# Side-chain changes in a nanobody designed against a barstar domain protein

A tryptophan flanked by an asparagine and an aspartate marked the site studied on the target, a barstar (barnase inhibitor) domain-containing protein from Burkholderiaceae. Around it lay a largely helical surface of hydrophobic and acidic side chains. All structures and outcomes below were computed rather than measured, and real binding may differ.

Target sequence: MDTSRAFTFVPDVGEFSADDALVARVGGEIQTPRQLFELLYQLLTLPGYFGFNWDALFDCLRDFHWVSQRKVVIVHEDFPALPPPEMKIYLEMLGDAVMDWKGEEPHCLEAVFDEDDRARVEALMTGG

Starting nanobody (VHH): QVQLQESGGGLVQPGGSLRLSCAASGFTSRVLLMGWVRQAPGEGREWVSAITKYDGDTYYADSVKGRFTIARDNVKNTLYLLMDSLKSDDTAVYYCARGVGLRPSISGDYDYWGQGTQVTVSS

This is the structural model for those sequences.
């Protein structure tokens, strides 16, 4: 996966903003996939049928039928402290979801990281 | 256009092993469930195994549990079925299949099938 196409790296995630978007700011003490699922469930107002697993999250990130905004942005104010195998799954799933949206579809997804996290993202995506 | 192409079938003695492969192309990232089904002569299709895309959860029919292993290769976009301890009852055409919708079923809910590959277990 080309991380430069899937992810947006910015100099200062704390200053990142987007107009007319649903913005989910992921930060704080994420150490397990369940914590991440619960946080995104709240931040993105995921449907009640959300299954709290990676495949269910992907399905929601490619759907957004409950979201009124066209643009959805997940901003990683802190890099999640997931175990490396799970962080790799998250990045792969997230990148796939970002790249799967086409211009004619009702929504689009952007995944934002701090530029300081680029090397860590790239290392996880190429080797683990 | 979605394409599923199975290979690896053949004639094998009881107790033998085979590895089936399924090359998938034309799939979007939206296909979350892949599986194997089989059809013996004169019978309906029987679900064999399934695997989820990101969680990697594996599921097996009771008749094959402990003998068969499903796996996928994300780089090659290829699904595998490793079959050990084969029995005559395993003789069938094996199909690679894609799961349906947002709620993948372990059995019964597959909407695309490959051409199939013949597995024959006989002495």
């Amino acid at each position: 996966m080309d991380t430069s196409r899937a992810f947006t790296f910015v100099p200062d995630v704390g200053e990142f903003s987007a107009d007319d978007a649903l913005v989910a700011r992921v930060g704080g003490e994420i150490q397990t996939p369940r914590q991440l699922f619960e946080l995104l469930y709240q931040l993105l107002t995921l449907p009640g049928y959300f299954g709290f697993n990676w495949d269910a999250l992907f399905d929601c990130l490619r759907d957004f039928h409950w979201v009124s905004q066209r643009k959805v942005v997940i901003v990683h104010e802190d890099f999640p402290a997931l175990p490396p195998p799970e962080m790799k799954i998250y990045l792969e799933m997230l990148g796939d979801a970002v790249m799967d949206w086409k211009g004619e579809e009702p929504h689009c997804l952007e995944a934002v990281f701090d530029e300081d996290d680029r090397a860590r993202v790239e290392a996880l995506m190429t080797g683990g | 256009q979605v394409q599923l192409q199975e290979s690896g079938g053949g004639l094998v003695q009881p107790g033998g092993s085979l590895r089936l492969s399924c090359a998938a192309s034309g799939f979007t990232s939206r296909v979350l469930l892949m599986g194997w089904v089989r059809q013996a002569p004169g019978e309906g299709r029987e679900w064999v195994s399934a695997i989820t895309k990101y969680d990697g959860d594996t599921y097996y029919a009771d008749s094959v549990k402990g003998r068969f292993t499903i796996a996928r290769d994300n780089v090659k976009n290829t699904l595998y079925l490793l079959m050990d301890s084969l029995k005559s009852d395993d003789t069938a055409v094996y199909y690679c299949a894609r799961g349906v919708g947002l709620r993948p079923s372990i059995s019964g809910d597959y909407d695309y099938w490959g051409q199939g590959t013949q597995v024959t277990v006989s002495s």

Numbering is sequential along each chain and follows no antibody scheme. Residues belong to the binder unless labelled as the target's. Each step was made on, and compared with, the best design so far, called the reference.

## 1. Tyr54 to Phe

Changing Tyr54 to Phe in CDR2 gave a predicted interface likely worse than that of the reference. The ring still lay against target Trp54, Phe58 and Met93, but its hydrogen bond to target Asp96 was gone. New contacts from Lys53 and Arg103 apparently did not make up for the missing hydroxyl.

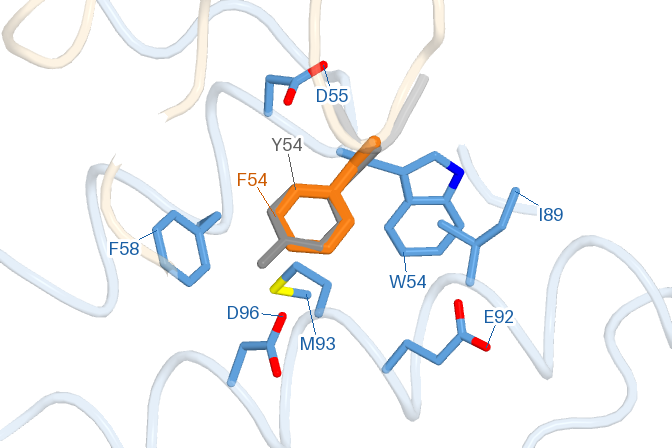
Tyr54 to Phe, with the old side chain gray, the new one orange, and target residues including Trp54, Phe58 and Asp96 blue. Here and below, any dashes link polar atoms that lie close in one sampled model; a bond that most other predictions lack is treated as absent in the text.

## 2. Asp55 to Trp

Asp55 to Trp in CDR2 was predicted to leave the nanobody far less able to bind. The aspartate had hydrogen-bonded to the backbone of target Trp54 and Asp55. The variant could not be placed reliably, perhaps because a bulky indole cannot replace a small acceptor so close to the backbone.

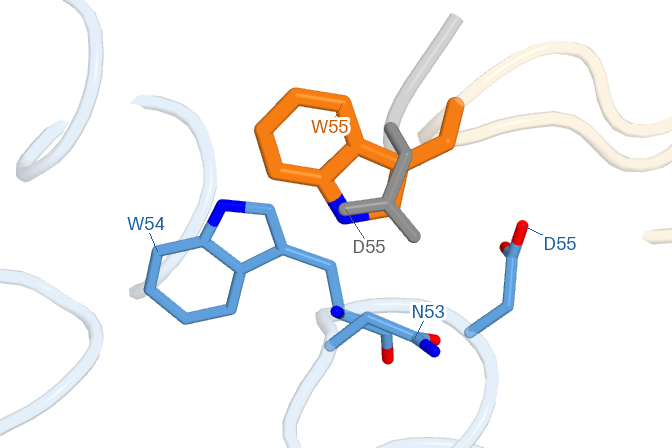
Asp55 to Trp beside target Asn53, Trp54 and Asp55.

## 3. Tyr54 to Phe, Asp55 to Ala

With Tyr54 to Phe and Asp55 to Ala, expected binding fell sharply. Phe54 again lacked the bond to target Asp96, while Ala55 kept only its main-chain bond to target Asp55. The larger loss than in step 1 suggested that the binder's carboxylate was valuable despite the like charge nearby.

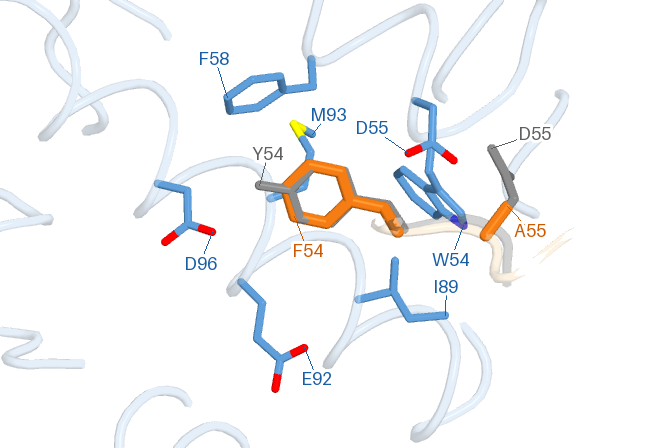
Tyr54 to Phe and Asp55 to Ala near target Trp54, Asp55 and Asp96.

## 4. Val100 to Phe

The modelled interface for Val100 to Phe was likely on a par with the reference, and the change was not kept. Neither side chain at this CDR3 position made steady contact with the target, so the added ring probably had nothing to bury against.

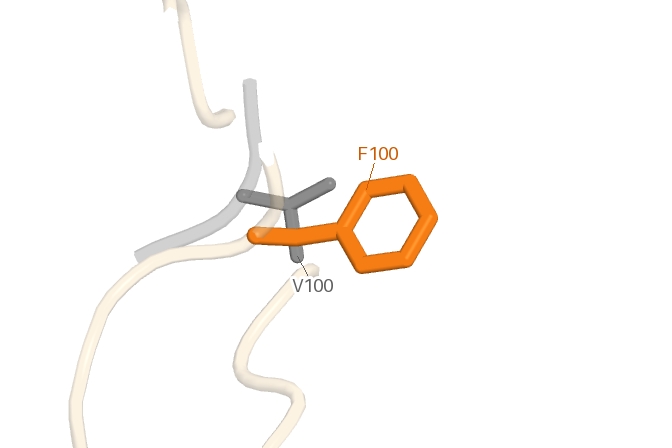
Val100 to Phe, with no target residue close enough to draw.

## 5. Tyr54 to Thr, Asp55 to Tyr

The variant with Tyr54 to Thr and Asp55 to Tyr was expected to be much less able to bind. No dependable pose emerged. Threonine may have been too short to cover target Phe58 and Met93, and tyrosine too large for the aspartate's place, but the two effects were not separated.

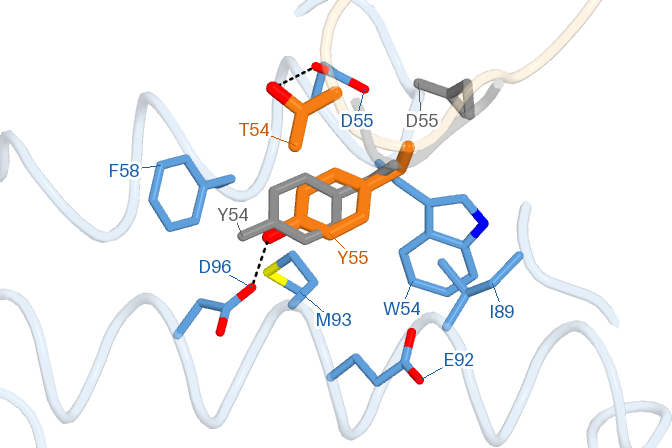
Tyr54 to Thr and Asp55 to Tyr with target Trp54, Asp55, Phe58 and Met93.

## 6. Thr28 to Asp, Ser29 to Arg

After Thr28 to Asp and Ser29 to Arg in CDR1, predicted binding stayed about level, and neither was kept. Arg29 traded serine's hydrogen bond to target Asp100 for a salt bridge with target Asp96. However, it approached target Lys102, and Asp28 sat near target Asp100, so repulsion may have offset the attraction.

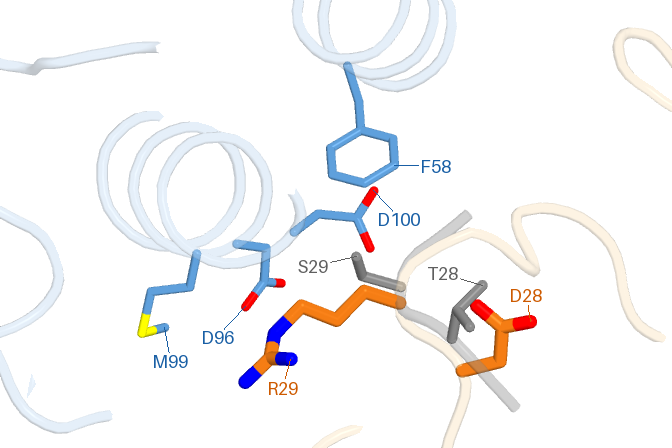
Thr28 to Asp and Ser29 to Arg near target Asp96, Met99 and Asp100.

## 7. Lys53 to Arg, Asp57 to Phe

Lys53 to Arg with Asp57 to Phe gave a computed interface likely better than that of the reference, and both CDR2 changes were carried forward. Arg53 preserved the main-chain bond to target Asp55. Phe57 rested on target Asn53, whereas the aspartate had lacked a steady partner. Arg30 also settled against target Phe58 and Asp96, giving up its salt bridge to target Glu105. Added packing and less negative charge plausibly suited this acidic site, though neither change could be credited alone.

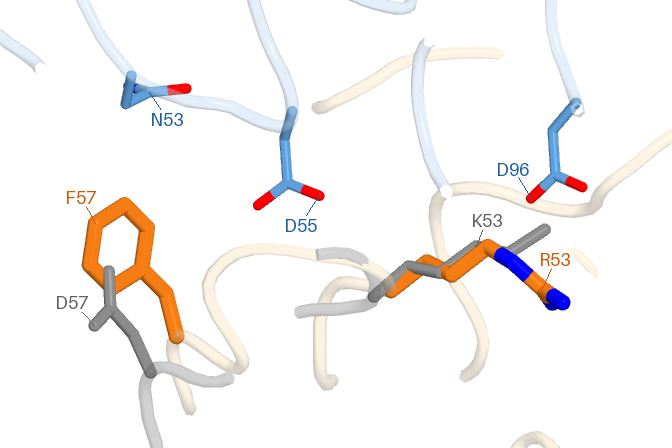
Lys53 to Arg and Asp57 to Phe with target Asn53, Asp55 and Asp96.

## 8. Tyr54 to Phe, Asp55 to Asn

Tyr54 to Phe with Asp55 to Asn was predicted to make the nanobody less able to bind. Asn55 retained the hydrogen bonds to the target backbone but left target Asn53, and Phe54 lost touch with target Asp96. Any benefit from removing the like charge at position 55 was apparently too small to compensate.

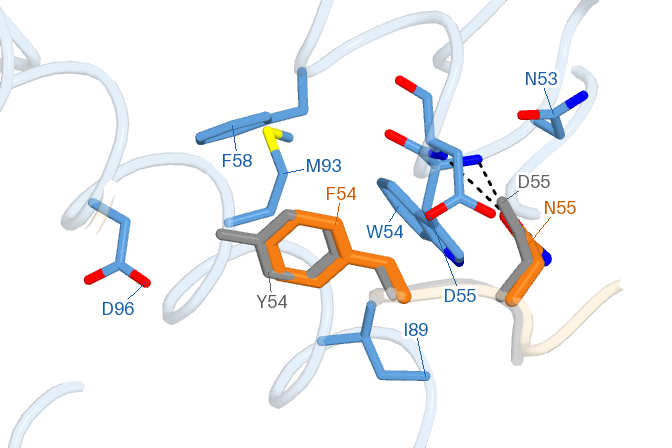
Tyr54 to Phe and Asp55 to Asn near target Asn53, Trp54, Asp55 and Asp96.

## 9. Ser29 to Arg

With Ser29 to Arg alone, predicted binding went up, and the variant became the reference. Serine had by now only grazed the target. Arginine lay along target Asp100 and formed a salt bridge with target Glu105, which seemingly outweighed its closeness to target Arg62 and the loss of Arg30's bridge to target Asp100. Step 6 had included Asp28 and a different CDR2, either of which could explain the contrast.

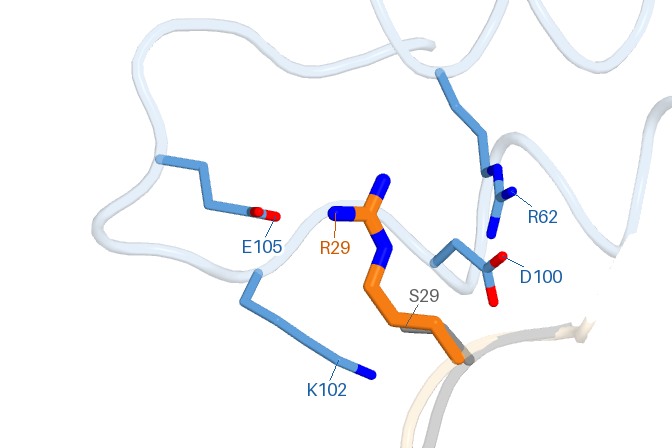
Ser29 to Arg among target Arg62, Asp100, Lys102 and Glu105.

## 10. Arg53 to Gly

The predicted interface for Arg53 to Gly was likely far worse than that of the reference. Arg53 had come to form a salt bridge with target Asp96, whereas glycine scarcely reached the target. Losing that charge pair probably contributed, along with several lost Arg30 contacts and possibly a looser CDR2 loop.

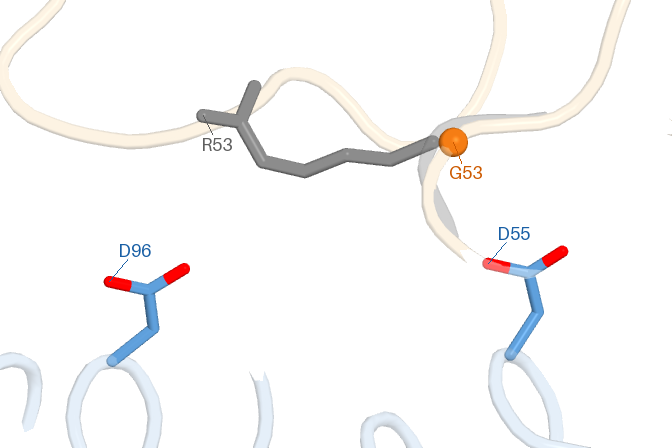
Arg53 to Gly beside target Asp55 and Asp96.

## 11. Asp55 to Phe, Leu102 to Lys

Asp55 to Phe with Leu102 to Lys in CDR3 was expected to leave the design far less able to bind. Leu102 had leaned on target Asp55, but the variant's contacts were too uncertain to describe. A phenyl ring cannot reproduce aspartate's hydrogen bonds, consistent with step 2, while the lysine's share remained unknown.

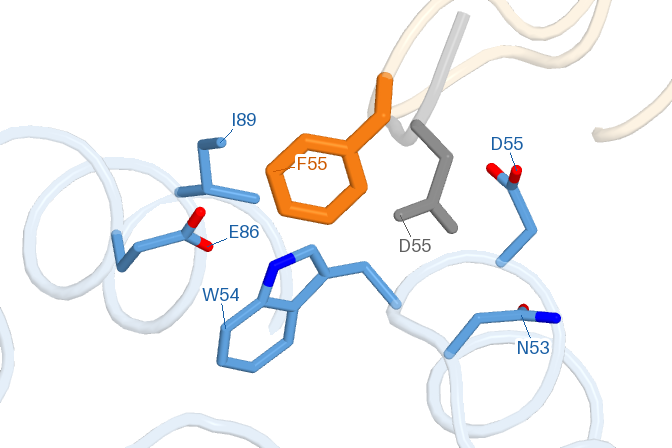
Asp55 to Phe, laid onto the earlier design's pose, with target Asn53, Trp54 and Asp55.

## 12. Tyr54 to Val

On changing Tyr54 to Val, modelled binding went down. Valine still touched target Trp54, Phe58 and Met93 but no longer reached target Asp96. As with phenylalanine, hydrophobic contact alone appeared insufficient to replace tyrosine.

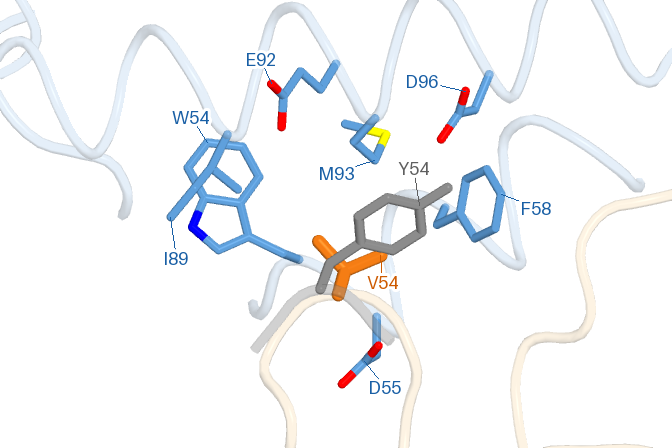
Tyr54 to Val with target Trp54, Phe58, Met93 and Asp96.

## 13. Arg29 to Glu, Arg30 to Gln

Arg29 to Glu with Arg30 to Gln gave a computed interface likely about equal to the reference, which was retained. Glu29 paired with target Arg62 and faced a like charge at target Glu105, reversing arginine's situation. Gln30 lost the salt bridge to target Asp96 but kept the packing. This mixed-charge edge seemed to accommodate either sign at position 29.

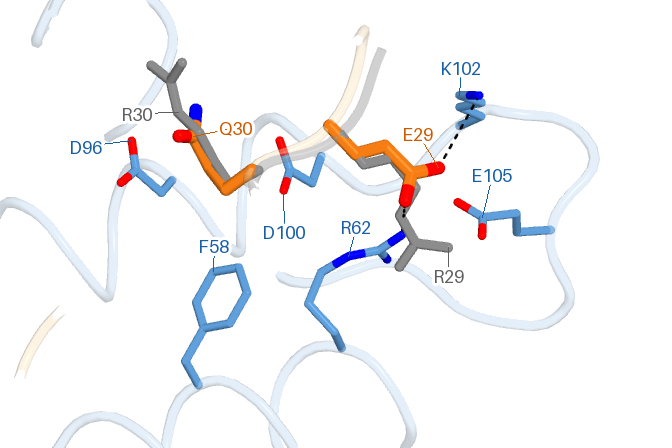
Arg29 to Glu and Arg30 to Gln near target Arg62, Asp96, Asp100 and Glu105.

## 14. Tyr54 to Phe, Asp55 to Ser

The variant with Tyr54 to Phe and Asp55 to Ser was predicted to be less able to bind. Phe54 lost contact with target Trp54 and Asp96, and the serine side chain, probably too short, made no bonds to the target backbone. The contacts did not explain why the decline was milder than with alanine in step 3, although the reference differed.

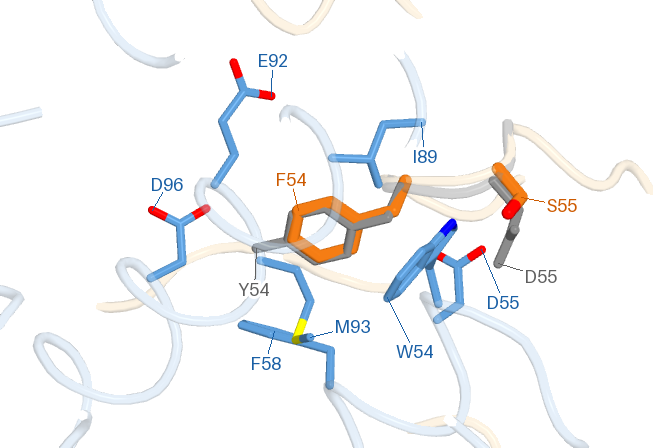
Tyr54 to Phe and Asp55 to Ser with target Trp54, Asp55, Phe58 and Asp96.

## 15. Tyr54 to Leu, Asp55 to Asn

With Tyr54 to Leu and Asp55 to Asn, expected binding dropped steeply. Leucine stayed on the hydrophobic patch without reaching target Asp96, and asparagine kept the backbone bonds with less packing. The greater loss than in step 8 hinted that an aromatic ring mattered at position 54, though the reference had since gained Arg29.

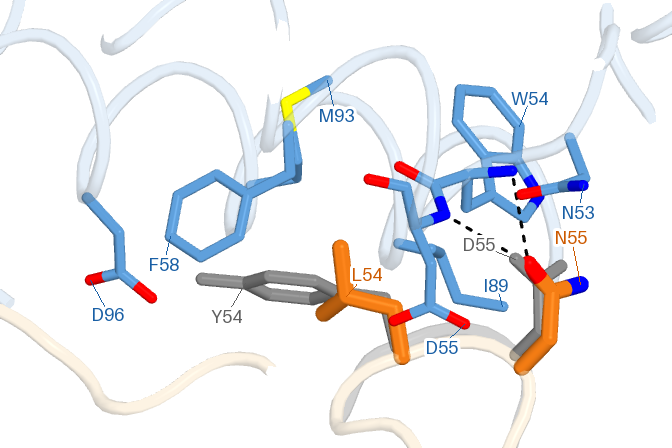
Tyr54 to Leu and Asp55 to Asn near target Trp54, Asp55, Met93 and Asp96.

## 16. Phe57 to Ile

The modelled interface for Phe57 to Ile was likely level with the reference, so phenylalanine stayed. Isoleucine only brushed target Asn53 and Asp55, suggesting that the ring's packing against target Asn53 was dispensable.

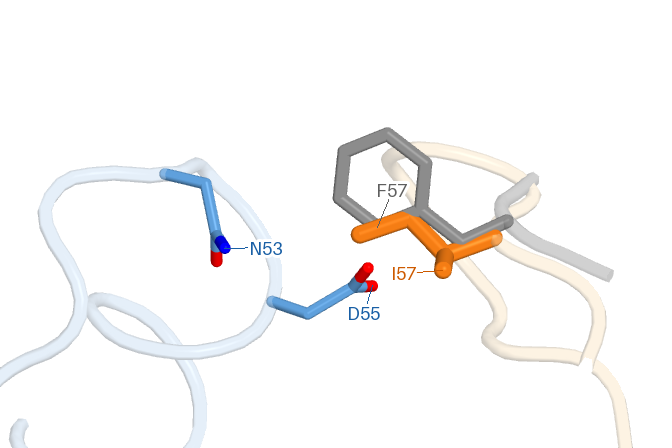
Phe57 to Ile beside target Asn53 and Asp55.

## Final design and the target's preferences

The best design came from step 9 and carried Ser29 to Arg, Lys53 to Arg and Asp57 to Phe. Its interface was modelled with confidence and predicted to be far better than the starting one.

Final sequence: QVQLQESGGGLVQPGGSLRLSCAASGFTRRVLLMGWVRQAPGEGREWVSAITRYDGFTYYADSVKGRFTIARDNVKNTLYLLMDSLKSDDTAVYYCARGVGLRPSISGDYDYWGQGTQVTVSS

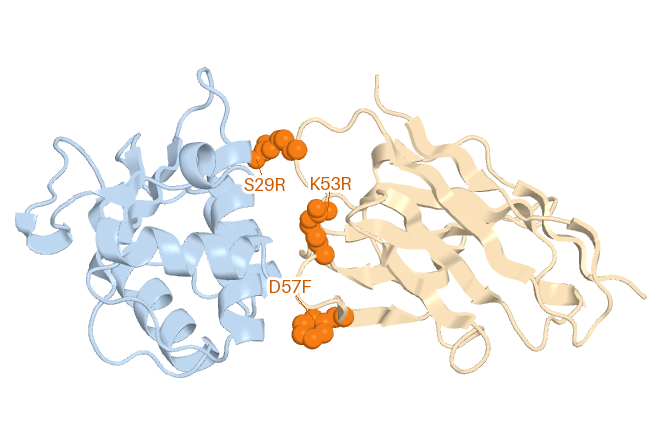
The final complex, with the target pale blue, the binder pale orange and side chains that differ from the start as orange spheres.

The predictions favored an interface carried by CDR2. Position 54 did best with tyrosine, whose ring covered target Trp54, Phe58 and Met93 while its hydroxyl bonded to target Asp96. Position 55 did best with aspartate, a compact acceptor for the target backbone, and position 53 with a long, positive side chain near target Asp96.

The edges were more tolerant. Position 57 accepted either hydrophobic residue tried, and position 29 suited a charged side chain able to reach target Glu105 or Arg62. The predictions argued against removing the Tyr54 hydroxyl, reducing position 53 to glycine, and placing an aromatic residue or alanine at position 55.